Scientist: The target is PTS sugar transporter subunit IIB: MLKVVTVCGMGVGTSLIMKMTVEKALERIDVKANVEHWDMGTVESQSADLIVTTRDFEKNFKDREDVVFLDNPVDEESAEEKLRIYFEERE

The starting nanobody, numbered sequentially along its chain: QVQLQESGGGLVQAGGSLRLSCAASGTSRVINRYGWYRQAPGKERELVASIPLTRRTNYADSVKGRFTISRDNAKNTVYLQMNSLKPEDTAVYYCAVLLLGSRLPRGEYDYWGQGTQVTVSS

Predicted complex (target, then binder):
Amino acid sequence: MLKVVTVCGMGVGTSLIMKMTVEKALERIDVKANVEHWDMGTVESQSADLIVTTRDFEKNFKDREDVVFLDNPVDEESAEEKLRIYFEERE
Amino acid sequence: QVQLQESGGGLVQAGGSLRLSCAASGTSRVINRYGWYRQAPGKERELVASIPLTRRTNYADSVKGRFTISRDNAKNTVYLQMNSLKPEDTAVYYCAVLLLGSRLPRGEYDYWGQGTQVTVSS
């Protein structure tokens, strides 16, 4: 099972919304995954298959290919497009 | 170290069918994309079909409608169902794997199988 982790520094409410946004986006592109919210400490000490975060964290994840950045953590359509590109663009 | 094991090749008469399988082992990393490629003697290797995690498949024009790629994520296995085979489908068929998060340029794969021979007689 694909493990997808969301990282958001804006607070618990936004973190839960971002997790739901990513869950719905992945479902719409037919990618089965377990989505969890992690803080930065957990991300640094444990592994996930894919990290989804916001651009506020670009410096923390530079030079990584296992990260997708969202512009708006509540925009399901935008998240769907970014995730679809991530999985399919490698043609 | 990822190892890819192709199977299902062989000799078949024109109009017949074969099903190729490729099982990947030796990794806990998620496979994003599988590809099937083929190479006939004296020709360059060409894409036959590919399938990413989203399952939005891509096919070479020469095989559309006749070949179907599919994947079983629980088994780390990709399949190629080849129907209505023609002599020009004769080639060594290779599976290829792109791991999730790979830094490779567009169109490249992390690992390749050893190949399986498909021969279609007229």

Colleague: No measurements stand behind these structures or binding outcomes; all are predictions.

Scientist: The first candidate is Pro52→Ala/Leu104→Ala. In CDR2, Pro52 grazes the target's Phe87 and Glu88; in CDR3, Leu104's backbone hydrogen-bonds to target Arg90. Is this a worse binder?

Colleague: No, it is predicted to bind better and becomes the baseline. Both alanines keep those contacts, and binder Thr54 gains packing against target Val31. The loops may settle more comfortably, but neither change can be credited alone.

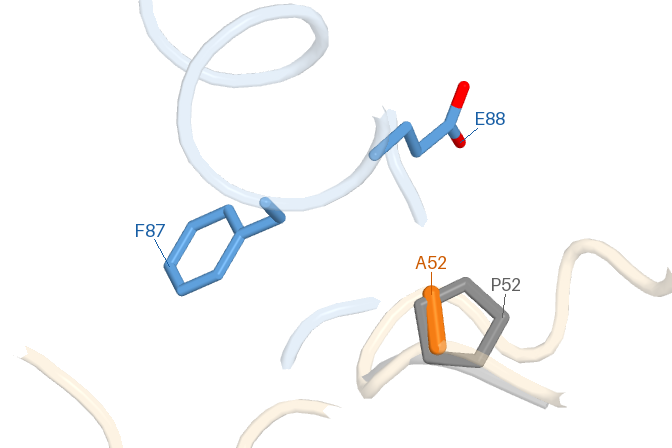
Pro52→Ala near target Phe87 and Glu88, with the old side chain gray, the new one orange and target residues blue. Each close-up shows one of several predicted models, with close polar atoms joined by dashes; the discussion ignores those that don't recur across predictions.

Scientist: Next is Asn32→Val/Arg55→Gly. Asn32, in CDR1, packs against target Phe87 and hydrogen-bonds to its backbone; Arg55, in CDR2, forms a salt bridge with target Asp30. Does it bind less or more avidly than the baseline?

Colleague: Less avidly, the predictions say. Valine keeps the packing, but its side chain cannot hydrogen-bond, and glycine makes no lasting contact. Either loss could be responsible.

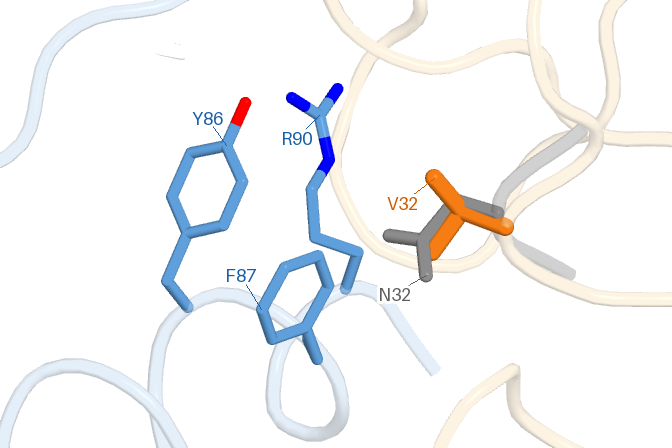
Asn32→Val beside target Tyr86, Phe87 and Arg90.

Scientist: Leu53, in CDR2, rests against the target's Val31 and Phe87. Should I expect Leu53→Met to boost binding?

Colleague: No, expect about the same, so leucine stays. Methionine also reaches target Leu2, while binder Thr54 loses Val31. This hydrophobic patch seems to accept either side chain.

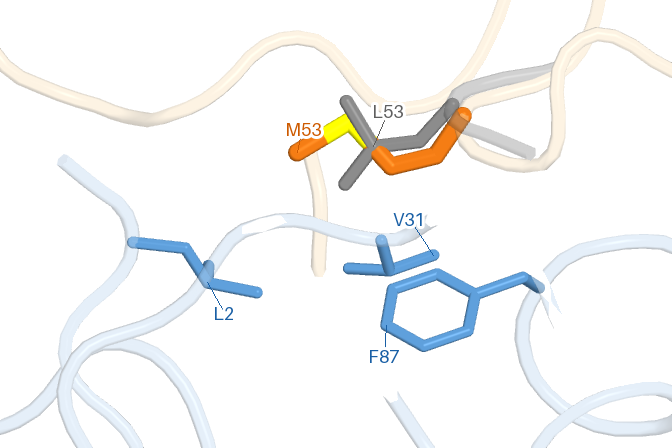
Leu53→Met with target Leu2, Val31 and Phe87.

Scientist: Arg33, in CDR1, hydrogen-bonds to target Glu88's backbone and pairs with Glu91. Ser102, in CDR3, bonds through its backbone to target Arg90. After Arg33→Leu/Ser102→Phe, how well does it bind?

Colleague: Probably far less well. Phe102 keeps its backbone bond, but Leu33 finds no stable partner, and binder Ala104 and Gly107 lose their bonds to Arg90. Removing a positive charge beside the target's acidic tail is a plausible cause, though phenylalanine's bulk may contribute.

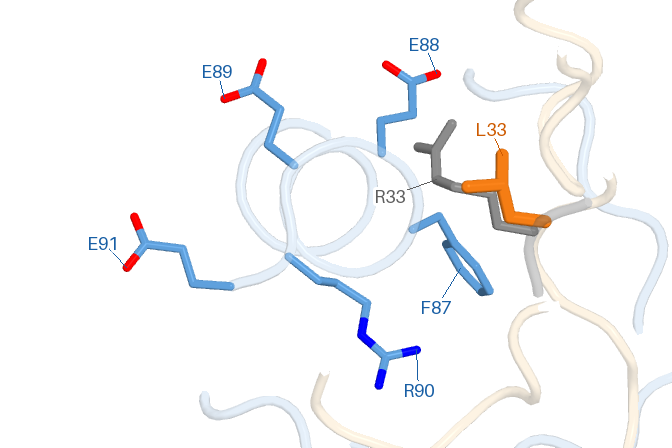
Arg33→Leu beside the target stretch from Phe87 to Glu91.

Scientist: Arg106, in CDR3, hydrogen-bonds to the backbone of target Glu89. Is the binder worse after Arg106→Pro?

Colleague: No, predicted binding is about the same, and the baseline stands. Proline only brushes target Arg90, while binder Arg103 gains a salt bridge with target Glu65. Arg106's bond appears dispensable.

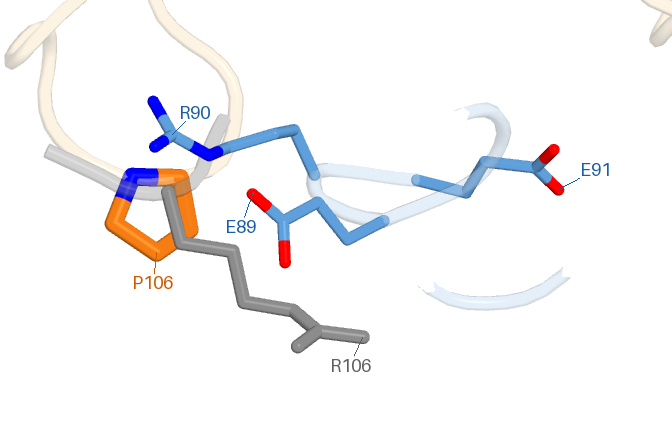
Arg106→Pro near target Glu89, Arg90 and Glu91.

Scientist: Asn32→Asp alters the residue that packs and hydrogen-bonds at target Phe87. Less or more avid?

Colleague: Far less avid in the prediction, with no reliable bound arrangement. Aspartate has nearly asparagine's shape, but cannot donate a hydrogen bond and brings negative charge to an acidic surface. Both probably hurt.

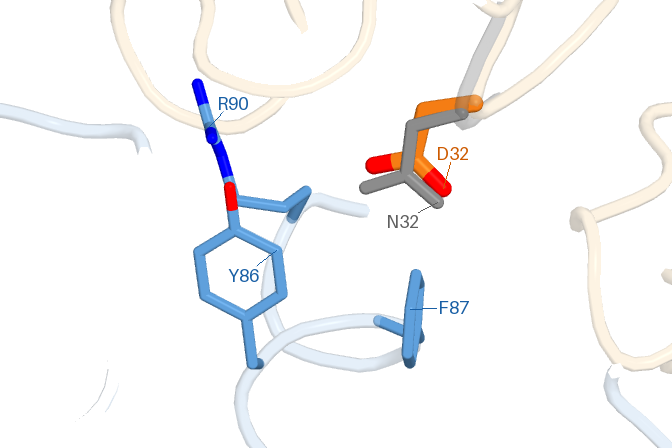
Asn32→Asp with target Tyr86, Phe87 and Arg90.

Scientist: Arg33→Leu/Gly101→Arg replaces the arginine contacting target Glu88 and Glu91, and a CDR3 glycine whose backbone bonds to target Tyr86. Should I expect a boost?

Colleague: No, expect a steep decline. Arg101 gives up the Tyr86 bond for one to target Ala48's backbone and a salt bridge with Asp66. Leu33 merely packs against Glu91. The new charge pair apparently cannot offset the losses, whichever change matters more.

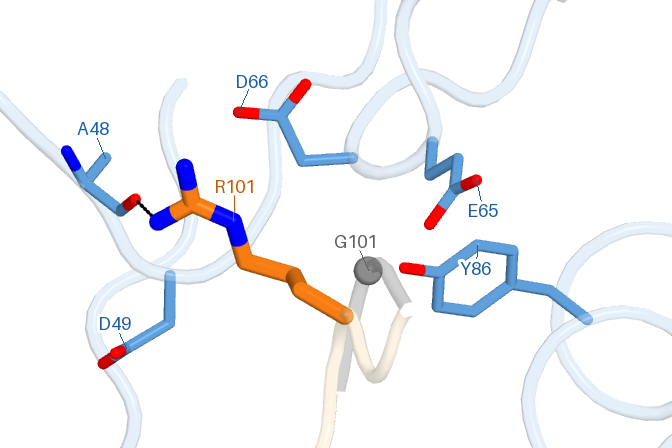
Gly101→Arg among target Ala48, Asp49, Glu65, Asp66 and Tyr86.

Scientist: Asn32 and Arg106 bond to the backbone of target Phe87 and Glu89, respectively. After Asn32→His/Arg106→Met, how well does it bind?

Colleague: Probably far less well, and the complex cannot be modelled with confidence. Since position 106 tolerates proline, I suspect histidine's ring fits poorly at 32, though that change is not isolated.

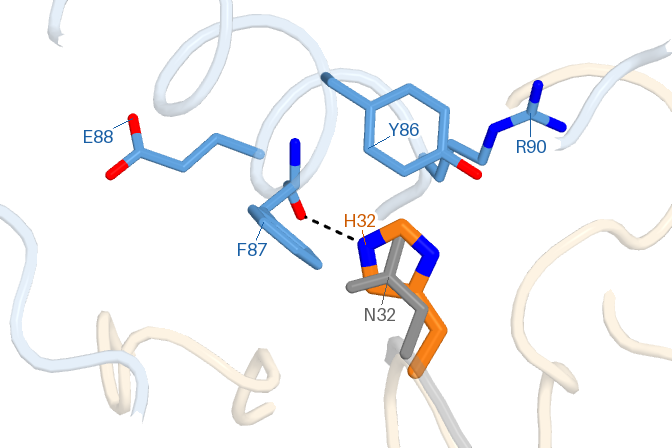
Asn32→His near target Tyr86, Phe87, Glu88 and Arg90.

Scientist: Asn32→Gln/Leu98→Ala lengthens the amide at target Phe87 and trims a CDR3 leucine lying against target Arg90. Is it a worse binder?

Colleague: Yes, far worse by prediction, with no trustworthy placement. Glutamine's extra carbon may misplace the amide, and alanine may leave a gap.

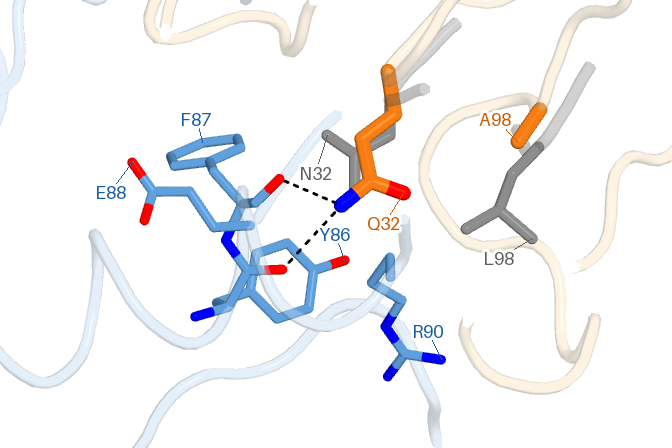
Asn32→Gln/Leu98→Ala with target Tyr86, Phe87, Glu88 and Arg90.

Scientist: Asn32→Thr/Gly107→Asn alters that same Phe87 contact and a CDR3 glycine bonded backbone to backbone with target Arg90. Is binding less or more avid?

Colleague: It is computed to be less avid. Asn107 keeps the bond and adds packing against target Glu91, but Thr32 hardly reaches Phe87, and binder Thr54 and Leu100 lose their packing there too. A looser hold around that ring may explain it.

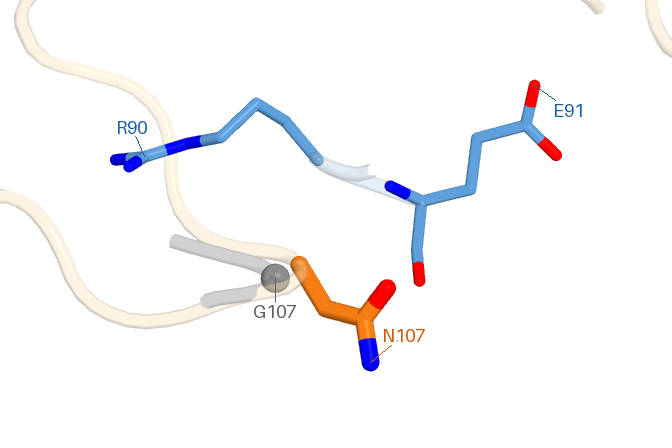
Gly107→Asn beside target Arg90 and Glu91.

Scientist: Arg33 contacts target Glu88 and Glu91, and Arg106 bonds to target Glu89. Should I expect Arg33→Lys/Arg106→Lys to boost binding?

Colleague: No, expect little difference, so the arginines stay. Lys33 loses the backbone bond but keeps the Glu91 salt bridge, and Lys106 packs against Glu91. Positive charge seems to matter more at 33 than arginine's particular shape.

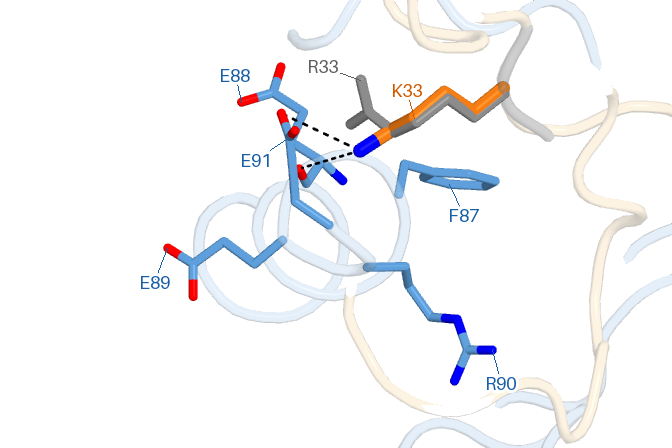
Arg33→Lys alongside target Phe87 through Glu91.

Scientist: Leu98 lies against target Arg90. After Leu98→Arg, how well does it bind?

Colleague: Probably better, and this becomes the baseline. Arg98 packs against target Glu89 and forms a salt bridge with it, and binder Arg33 switches from Glu91 to Glu89 too. Added positive charge at the acidic tail likely outweighs the loss of binder Gly101's bond to target Tyr86.

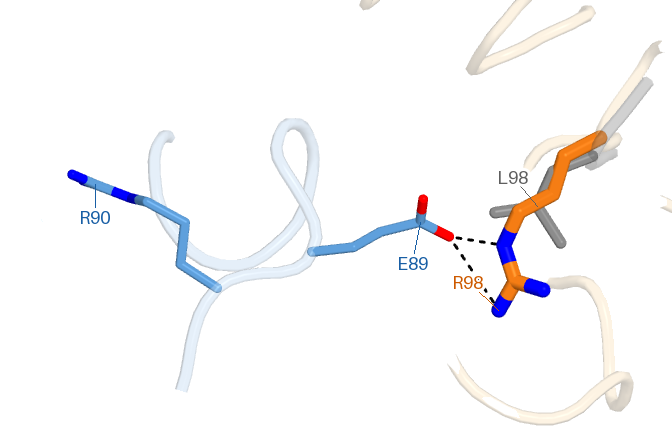
Leu98→Arg with target Glu89 and Arg90.

Scientist: Leu53 touches target Val31 and Phe87, while Arg106 now packs against target Glu89 and pairs with Glu91. Is the binder worse after Leu53→Phe/Arg106→Lys?

Colleague: No, it is predicted to bind about the same, and neither change is kept. Phenylalanine covers the same patch, and lysine bonds to the backbone of target Arg90 and Glu91. Both positions again look permissive.

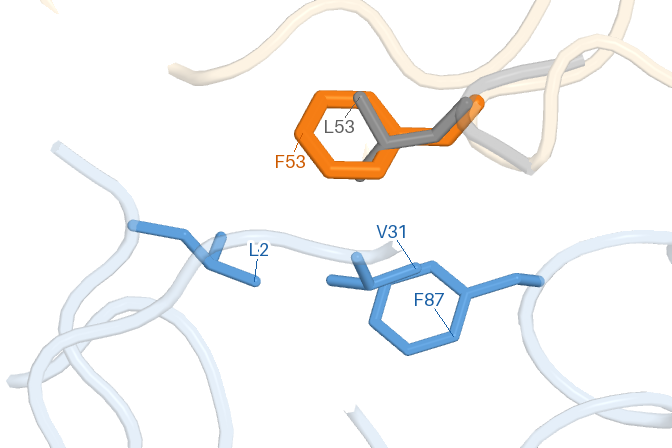
Leu53→Phe by target Leu2, Val31 and Phe87.

Scientist: Asn32 still packs and hydrogen-bonds at target Phe87. Does the Asn32→Leu variant bind less or more avidly?

Colleague: Far less avidly, as modelled. The binder shifts, Leu32 lands on target Arg90 and Glu91, and binder Arg33 loses its Glu89 salt bridge. Leucine is similar in size but nonpolar, suggesting that the amide's bond helps position the binder.

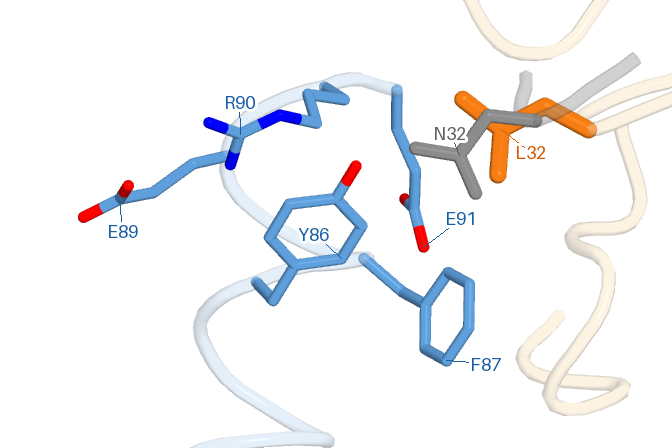
Asn32→Leu with target Tyr86, Phe87, Glu89, Arg90 and Glu91.

Scientist: Asn32→Gln/Arg98→Ser replaces the residues holding target Phe87 and Glu89, respectively. Should I expect a boost?

Colleague: No, expect a large decline; no convincing complex emerges. Serine cannot form the salt bridge, and glutamine may again be too long, but their effects cannot be separated.

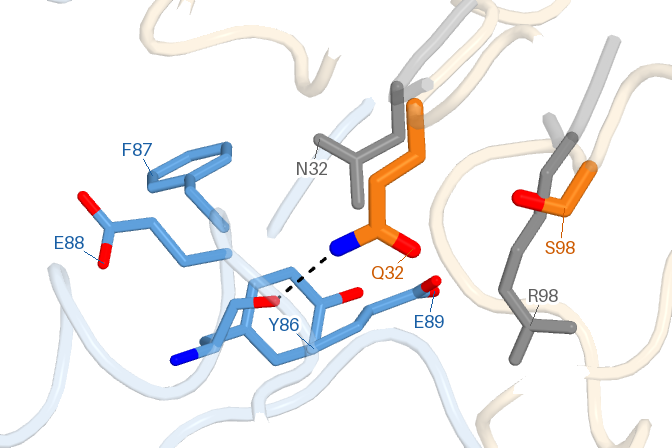
Asn32→Gln/Arg98→Ser near target Tyr86, Phe87, Glu88 and Glu89.

Scientist: Leu100, in CDR3, nestles against target Asp49, Tyr86 and Phe87. After Leu100→Tyr, how well does it bind?

Colleague: Probably far less well. Tyrosine adds packing against target Leu2 and hydrogen bonds to Tyr86 and Asp49's backbone, yet the binder shifts and its Asn32 loses Phe87. The larger ring seems to gain local contacts at the expense of the overall fit.

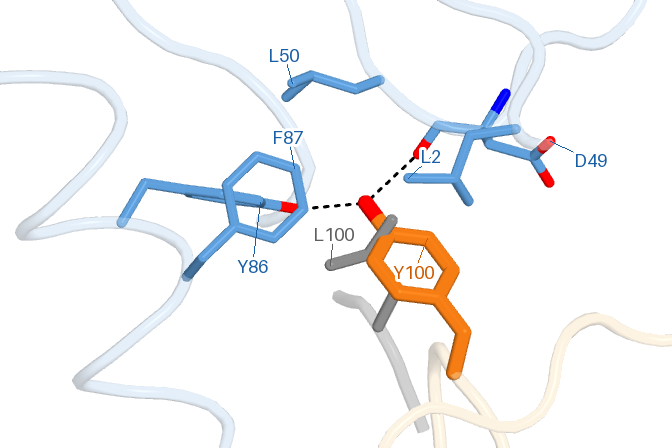
Leu100→Tyr among target Leu2, Asp49, Leu50, Tyr86 and Phe87.

Scientist: Ala52 only skims target Phe87 and Glu88. Is the binder worse after Ala52→Val?

Colleague: No, it is predicted to bind better and becomes the baseline. Valine packs against Glu88, plausibly filling space that alanine leaves open. Binder Asn32 gains a hydrogen bond to target Glu89, and Gly101 regains its bond to target Tyr86.

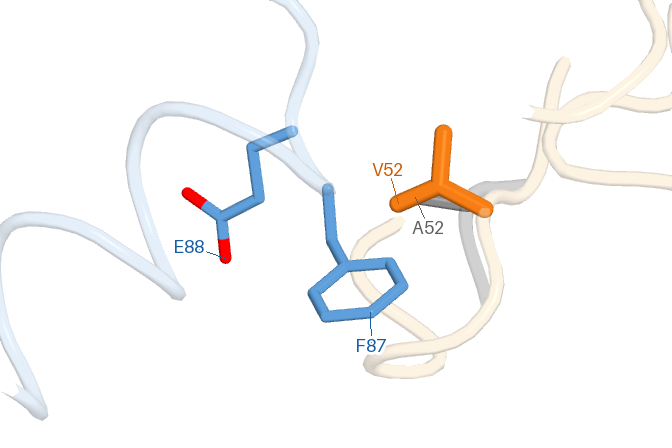
Ala52→Val beside target Phe87 and Glu88.

Scientist: With Val52 in place, Leu100 still touches target Asp49, Tyr86 and Phe87. Is Leu100→Tyr now less or more avid than the baseline?

Colleague: Far less avid, by prediction. Tyrosine makes the same extra contacts, the binder shifts again, and its Asn32 again loses Phe87. The poor fit seems to belong to tyrosine itself, with either residue at 52.

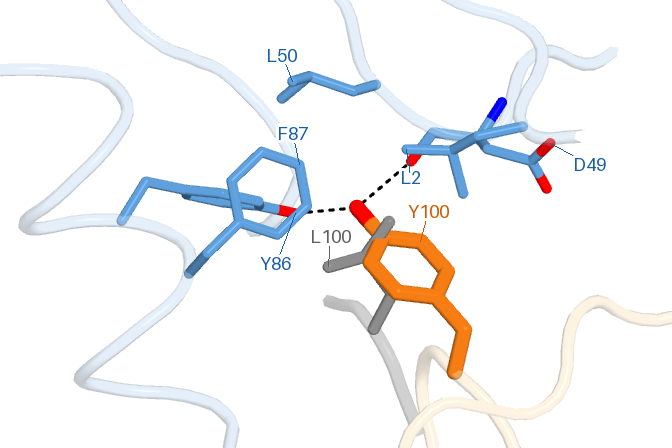
Leu100→Tyr in the Val52 design, with target Leu2, Asp49, Leu50, Tyr86 and Phe87.

Scientist: Which design is best overall?

Colleague: The one carrying Pro52→Val/Leu98→Arg/Leu104→Ala, predicted to bind far better than the start, with a confidently modelled interface: QVQLQESGGGLVQAGGSLRLSCAASGTSRVINRYGWYRQAPGKERELVASIVLTRRTNYADSVKGRFTISRDNAKNTVYLQMNSLKPEDTAVYYCAVRLLGSRAPRGEYDYWGQGTQVTVSS

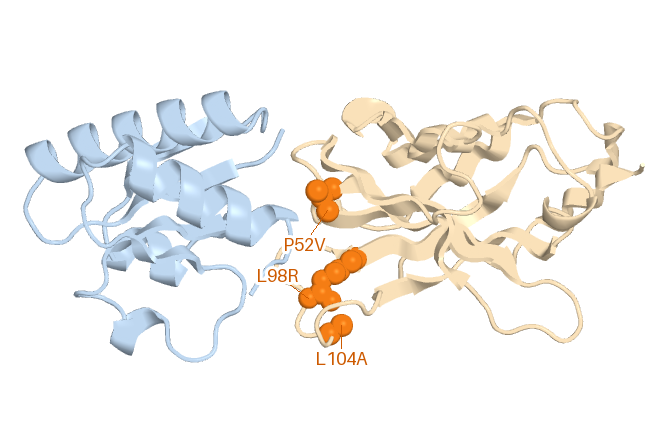
The final complex, with the target pale blue, the binder pale orange and side chains differing from the start as orange spheres.

Scientist: What does this target want from a binder?

Colleague: The predictions favor a close fit around its Tyr86, Phe87 and Glu88, and positive charge facing the acidic tail that follows. On the binder, that means asparagine at 32 to bond to Phe87's backbone, leucine at 100 to pack nearby, and valine at 52 against Glu88. They favor arginine at 98 for target Glu89, and arginine or lysine at 33. Position 53 accepts several hydrophobic side chains, and 106 is forgiving.

They argue against replacing Asn32, although only aspartate and leucine are tested alone, against removing the charge at 33, although that always comes with another change, and against tyrosine at 100, whose extra contacts come with a displaced binder.